# A minibinder for a plasmid pRiA4b ORF-3 family protein

A tryptophan lies on one strand of the binding site, in a surface that mixes basic side chains with leucines and aromatic rings. The target is a plasmid pRiA4b ORF-3 family protein from Actinomycetes, and the binder is a 64-residue minibinder that meets it mostly through loop residues.

Target sequence: MAASQPVLQLKLSLVGASKPPVWRRLLVPATIRLNRLHDIIQAAMGWEDYHLHAFEAGGVDYGPPDPELDHRDERRSALHDIINQPGDRMRYVYDFGDHWHHDIVVEKAFGAAFGARYPLCLTGKGRCPPEDCGVCGYADLRETLADPTSEDHADMLEWLGIENAAEFDPHAFDADEVNVVLDGRIGVA

Starting binder: MKKYKNVTFEEGLKILKEALEKGKKPFIKYKNHPEPIPAISVEEIDEDDEAAIITPDGIYRLVQ

In silico complex, binder last:
Amino acid sequence: MAASQPVLQLKLSLVGASKPPVWRRLLVPATIRLNRLHDIIQAAMGWEDYHLHAFEAGGVDYGPPDPELDHRDERRSALHDIINQPGDRMRYVYDFGDHWHHDIVVEKAFGAAFGARYPLCLTGKGRCPPEDCGVCGYADLRETLADPTSEDHADMLEWLGIENAAEFDPHAFDADEVNVVLDGRIGVA
Amino acid sequence: MKKYKNVTFEEGLKILKEALEKGKKPFIKYKNHPEPIPAISVEEIDEDDEAAIITPDGIYRLVQ
């Protein structure tokens, strides 16, 4: 008889994103280390891990060891030792230049389901920012694309590699695509 | 007999809210997860979700 492993249901939200908001609902083993959670977040957001990151909870910062940063080692920090109850929160920052801030909230905990593979993206909303979107952020990109009279409109279309704004759908999201990445990048097969 | 209905998001939200308020221990069955998951808050469903709400009275599939 195999014991059920605890699973946390997390809601990951990109701070400041609207019209639509950008968020992912993730199921993760409660015992994962934060470096693995980082990999899961990268997959859920469609990013390639080109920038520095950090987690923060309860006034403690976690991340890769860095002589200039007072981080606890994320590889030695288990998620459930930091957040584990509904309503518990953690922050995740990716790209210290662009400051992509995320809120992570525990929605609940439950035992692993028979026949399920974790991690798993249950649902989500909103298209993730392009990784190299710049310091002005995703709101500026959406606003520029929405206004054909913007002096930056044509340059933004070229940078994105599209011919018109309709080719960038800010509502596009497919959990199946995230889960393919999670199975290939994060899975234990 | 349990009910099996397709419902709008607004109808589903009402059903979930009433079940939670009455202590009926509802579940949400997401398309991409093999088992229903206990629900504790109405904030666990979104209008775009491919999911069903399960109560003792029935199964209510969200439709767009």

All structures and changes in binding here are computed predictions, not measurements. Each design is compared with the baseline, the best binder so far, and every swap is in the binder.

## 1. I37L

The binder's loop residue I37 rests against target K108, F110 and L122. With leucine in its place, predicted binding is improved, and this design becomes the baseline.

L37 keeps only the contact with F110, while binder E44 gains a hydrogen bond to target Q9. Moving the side chain's branch away from the backbone may let the loop settle more comfortably, though the contacts alone do not explain the gain.

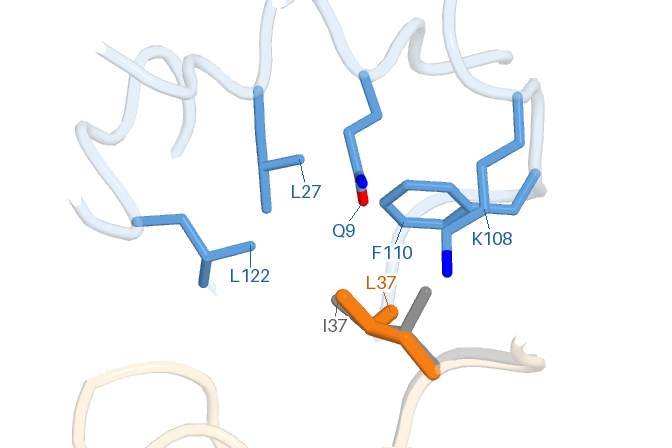
I37L near target K108, F110 and L122, with the old side chain gray, the new one orange and target residues blue. The close-ups each come from a single predicted structure, whose polar contacts are dashed; the text goes by what most predictions agree on, which may be fewer bonds.

## 2. P34N and D48S

Binder P34 lies against target A116, and binder D48 forms a salt bridge with target K125. Predicted affinity falls when both are swapped, so the baseline stays.

N34 hydrogen-bonds to the backbone of target F114, but S48 only grazes target G124 and K125. The new bond probably fails to repay the loss of a charge pair, of proline's stiffness, or of both.

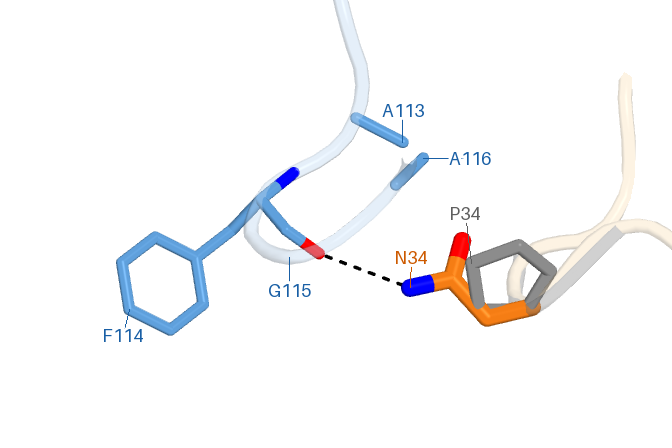
P34N beside target A113, F114, G115 and A116.

## 3. E44M

Binder E44 lies along target K108 and pairs with its charge. It also hydrogen-bonds to target Q9 and, through its backbone, to target R25. Methionine here is expected to reduce affinity greatly and is not kept.

The binder can no longer be placed reliably on the target. Methionine offers length but no charge, which suggests that the carboxylate helps anchor the loop.

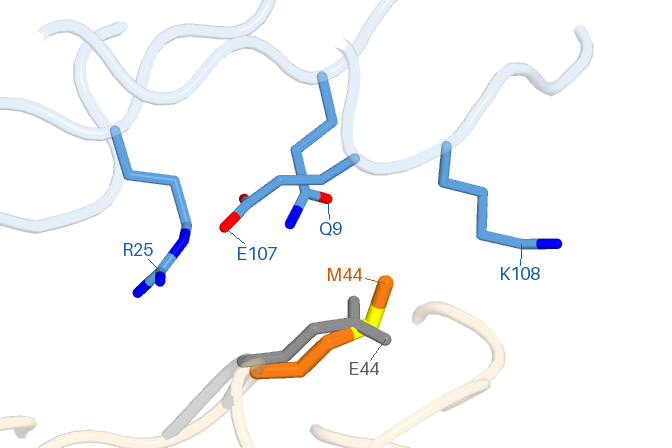
E44M with target Q9, R25, E107 and K108.

## 4. Y30Q and E43Y

Y30, on the binder's second strand, covers target L122 and T123, while binder E43 makes a backbone hydrogen bond to target R25. The modelled interface deteriorates sharply with these swaps, and both are dropped.

No dependable bound arrangement emerges. Losing the ring over L122 is a plausible cause, but a bulky tyrosine at position 43 could also disturb the loop.

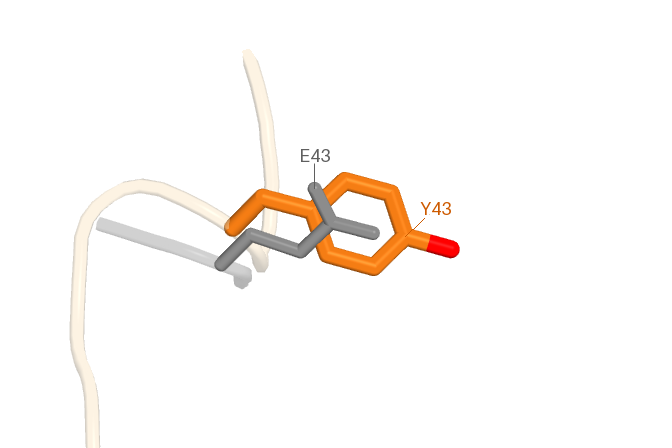
E43Y, with no target residue near enough to be drawn.

## 5. D48K and D49N

Binder D48 pairs with target K125, and its neighbor D49 sits against target T123. The design replacing both aspartates is far inferior by the score, leaving the baseline in place.

K48 merely brushes target H171 and F173, and N49 hardly reaches T123. Binder I40 shifts from target P86 to E107, and binder E43 and E44 lose their backbone bonds to target R25. Turning an acidic stretch positive beside K125 probably pushes the loop out of position.

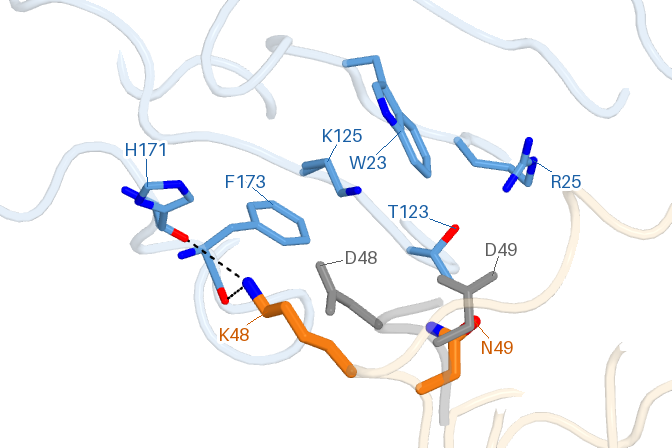
D48K and D49N with target residues including T123, K125, H171 and F173.

## 6. H33D and L37I

Binder H33 nestles among target L27, Y118 and L120 and hydrogen-bonds to Y118, while binder L37 touches target F110. Predicted binding is greatly reduced, and neither swap is carried forward.

The binder's placement is too uncertain to read contacts from. Aspartate likely suits this largely nonpolar patch poorly, but the design also undoes the favorable leucine swap, so the loss cannot be assigned to H33D alone.

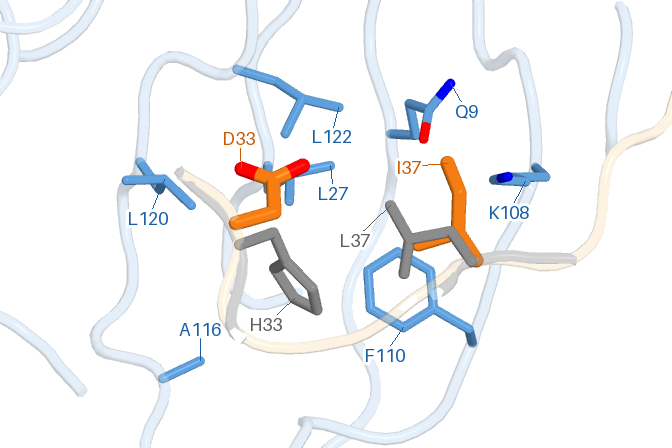
H33D and L37I laid onto the earlier design's pose, near target L27, F110, L120 and L122.

## 7. E43N and I59N

Binder E43 bonds to target R25 through its backbone, and I59, on the binder's fourth strand, has no lasting contact with the target. Predicted affinity rises, and both swaps join the baseline.

N43 preserves the backbone bond, and N59 still makes no steady contact. Binder Y30 now leans on R25, binder D46 trades its salt bridge with target K125 for bridges with target K11 and R25, and binder E44 loses its bond to target Q9. Closer engagement of R25 may explain the gain, although neither swap is tested alone.

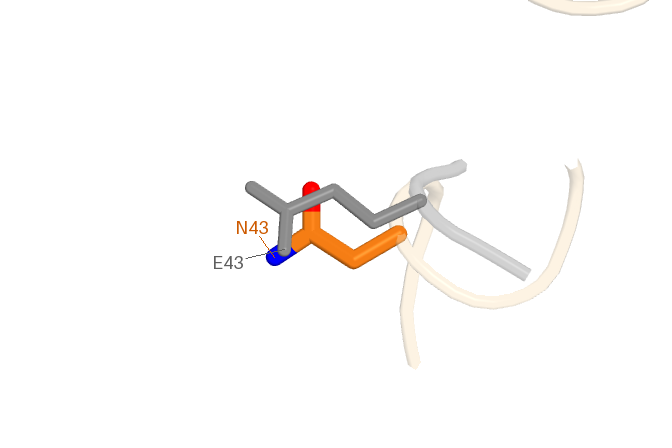
E43N, with no target residue within drawing range.

## 8. E44D

Binder E44 holds target K108 by packing and a salt bridge, and target R25 by a backbone bond. Shortening it to aspartate is expected to reduce affinity severely, so glutamate stays.

D44 still pairs with K108, but its charge sits close to acidic target E107. The backbone bond to R25 is gone, and neither D44 nor binder L37 packs against K108. Glutamate's extra methylene seems to let the charge reach the lysine while staying clear of the neighboring acid.

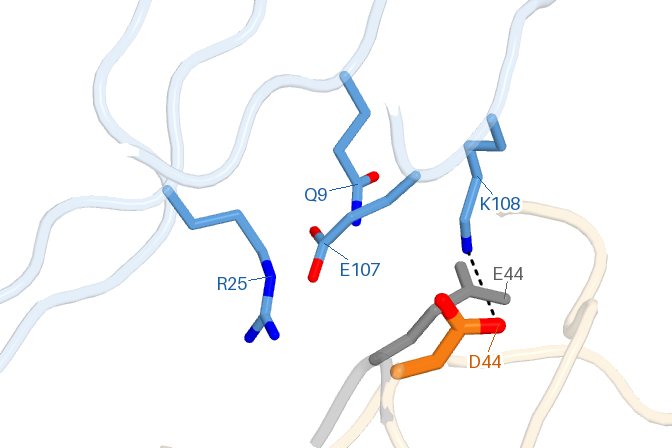
E44D among target Q9, R25, E107 and K108.

## 9. P34G and D48L

In the baseline, binder P34 contacts target A116 and binder D48 bridges to target K125. Predicted affinity falls steeply with this pair of swaps, which is discarded.

G34 has no stable contact, and L48 only skims target R25. Binder Y30 also leaves target T123, binder E44 stops packing against target K108, and binder D46 loses target K11. A more flexible backbone and a missing charge pair could each loosen the loop. As in design 2, their effects cannot be separated.

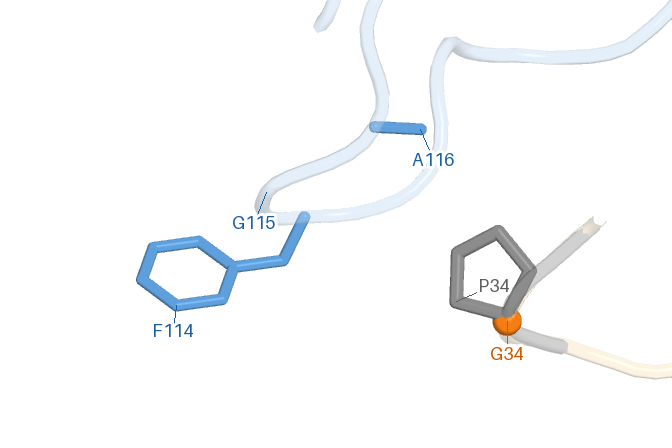
P34G next to target F114, G115 and A116.

## 10. E35V and L37I

Binder E35 rests on target A113, and binder L37 now lies against target K108 and F110. The modelled interface deteriorates markedly, and the baseline is retained.

V35 scarcely meets A113. I37 adds a contact with target L122, while binder Y30 loses target R25. Both new residues branch next to the backbone, which may strain the loop. As design 1 also shows, isoleucine can touch more of the target without improving predicted binding.

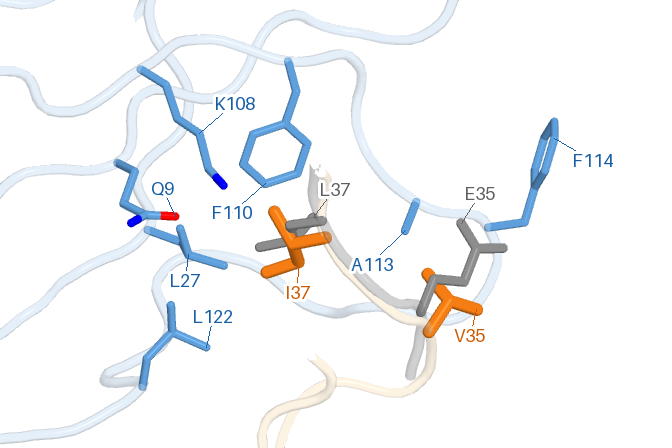
E35V and L37I near target K108, F110, A113 and L122.

## 11. K3E and L13K

Neither binder K3, in a loop, nor L13, in the binder's first helix, touches the target consistently. The design is superior by the score and becomes the baseline.

The new residues make no steady contact either, so the interface does not explain the result. An effect on the binder's own fold or charge distribution is possible, from either swap or both.

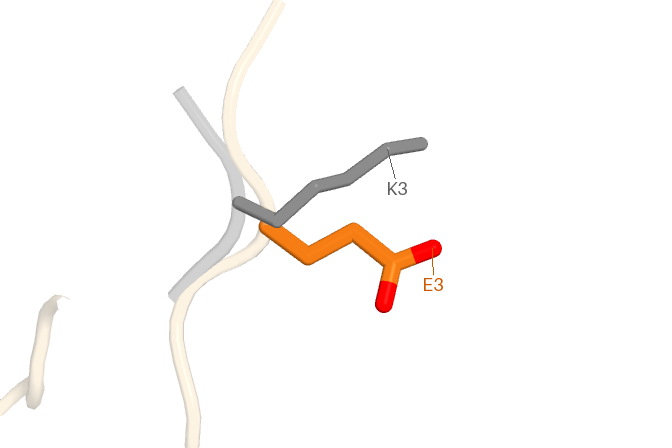
K3E, with no target residue close enough to show.

## 12. I40Q and D46I

Binder I40 packs against target P86 and K108. Binder D46 lies on the target's tryptophan, W23, and forms salt bridges with target K11 and R25. Predicted binding is much reduced, and the swaps are set aside.

Q40 makes only glancing contacts, and I46 keeps W23 but cannot pair with a charge. Binder D49 gains a hydrogen bond to target T123, yet binder Y30 loses R25 and T123, and binder L37 loses K108. Each swap appears to remove suitable chemistry: nonpolar packing at position 40 and an acid among basic residues at 46.

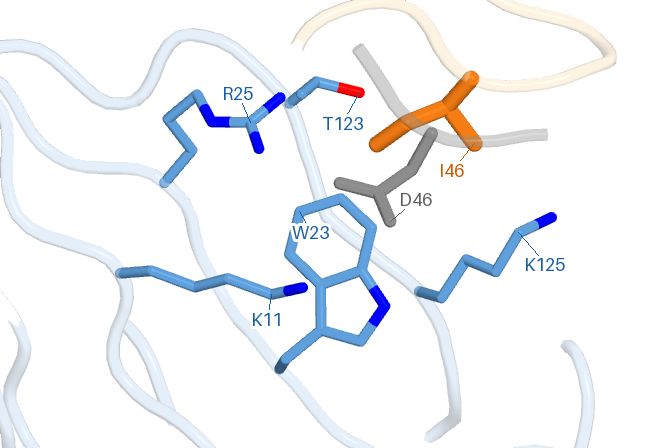
D46I with target K11, W23, R25, T123 and K125.

## 13. P38A and E44K

Binder P38 hydrogen-bonds through its backbone to target K108, the lysine that binder E44 pairs with while also bonding to target R25. Predicted affinity falls a long way, and the baseline stands.

The model finds no convincing way to seat this binder. A lysine at position 44 would likely repel K108, in line with the earlier losses there, and removing the proline may add to the damage.

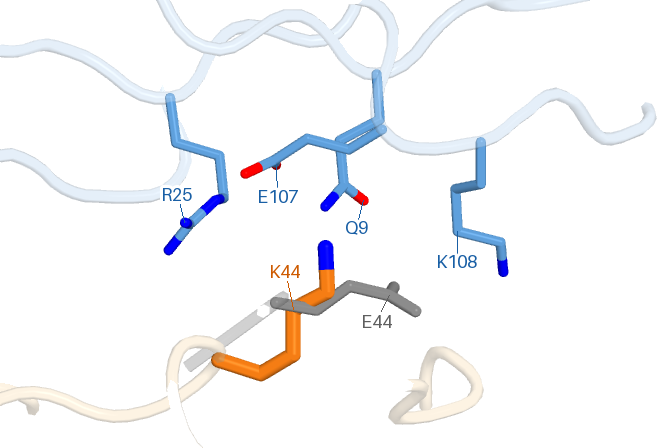
E44K with target Q9, R25, E107 and K108.

## 14. P38S and E44Q

The same binder residues, P38 and E44, both partners of target K108, now become serine and glutamine. These swaps are expected to reduce affinity and are not adopted.

S38 hydrogen-bonds to K108 and binder Y30 to target Q9, but Q44 only brushes its surroundings, and binder L37 loses K108. Glutamine has glutamate's reach without its charge, so the missing salt bridge is a likely cause. The loss is milder than in design 13, perhaps because an amide does not repel the lysine or because serine partly compensates.

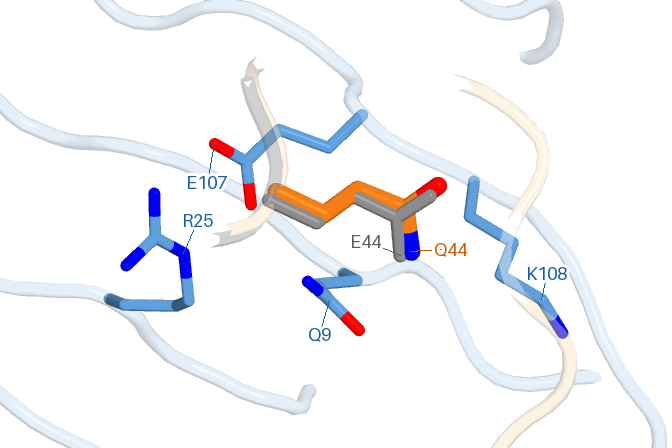
E44Q beside target Q9, R25, E107 and K108.

## 15. Y30R

Binder Y30 spreads across target R25, L122 and T123. With arginine there, predicted binding is reduced, and tyrosine is kept.

R30 still contacts L122 and T123 but brings a positive charge close to R25. Binder E44 regains its bond to target Q9, whereas binder D48 loses target K125, and binder D49 loses both T123 and a salt bridge to R25. Repulsion between the arginines probably unsettles the acidic loop.

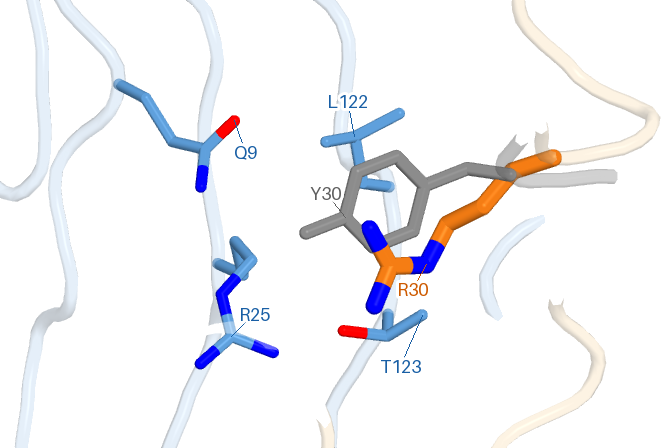
Y30R near target Q9, R25, L122 and T123.

## What the predictions favor

The best binder is design 11, which carries K3E, L13K, I37L, E43N and I59N. Its predicted binding is greatly improved over the start, and its interface is modelled with confidence.

Final binder: MKEYKNVTFEEGKKILKEALEKGKKPFIKYKNHPEPLPAISVNEIDEDDEAAIITPDGNYRLVQ

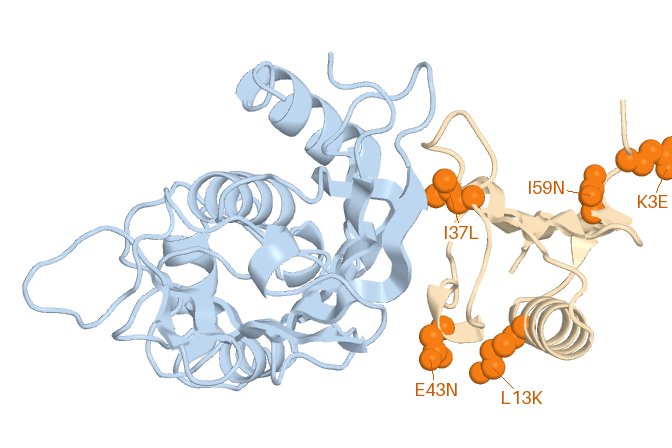
The whole final complex, with the target pale blue, the binder pale orange and the side chains that differ from the start as orange spheres.

Against the target's basic strands, the predictions favor an acidic binder loop. The clearest case is glutamate at position 44, where both charge and length appear to matter for meeting target K108. Aspartates at 46, 48 and 49 engage target K11, R25 and K125, though their support comes from paired swaps.

Against the nonpolar surface, single swaps favor tyrosine over arginine at binder position 30 and leucine over isoleucine at 37. Paired swaps support keeping binder H33 by target Y118, E35 by target A113, I40 by target P86, and the prolines at 34 and 38. Binder N32, never varied, bonds to the backbone of target C121 and L122, while binder N43 uses its own backbone to hold target R25.

The predictions disfavor positive charges near target R25, K108 or K125, a short acid beside target E107, and neutral or hydrophobic replacements for the acids that form salt bridges.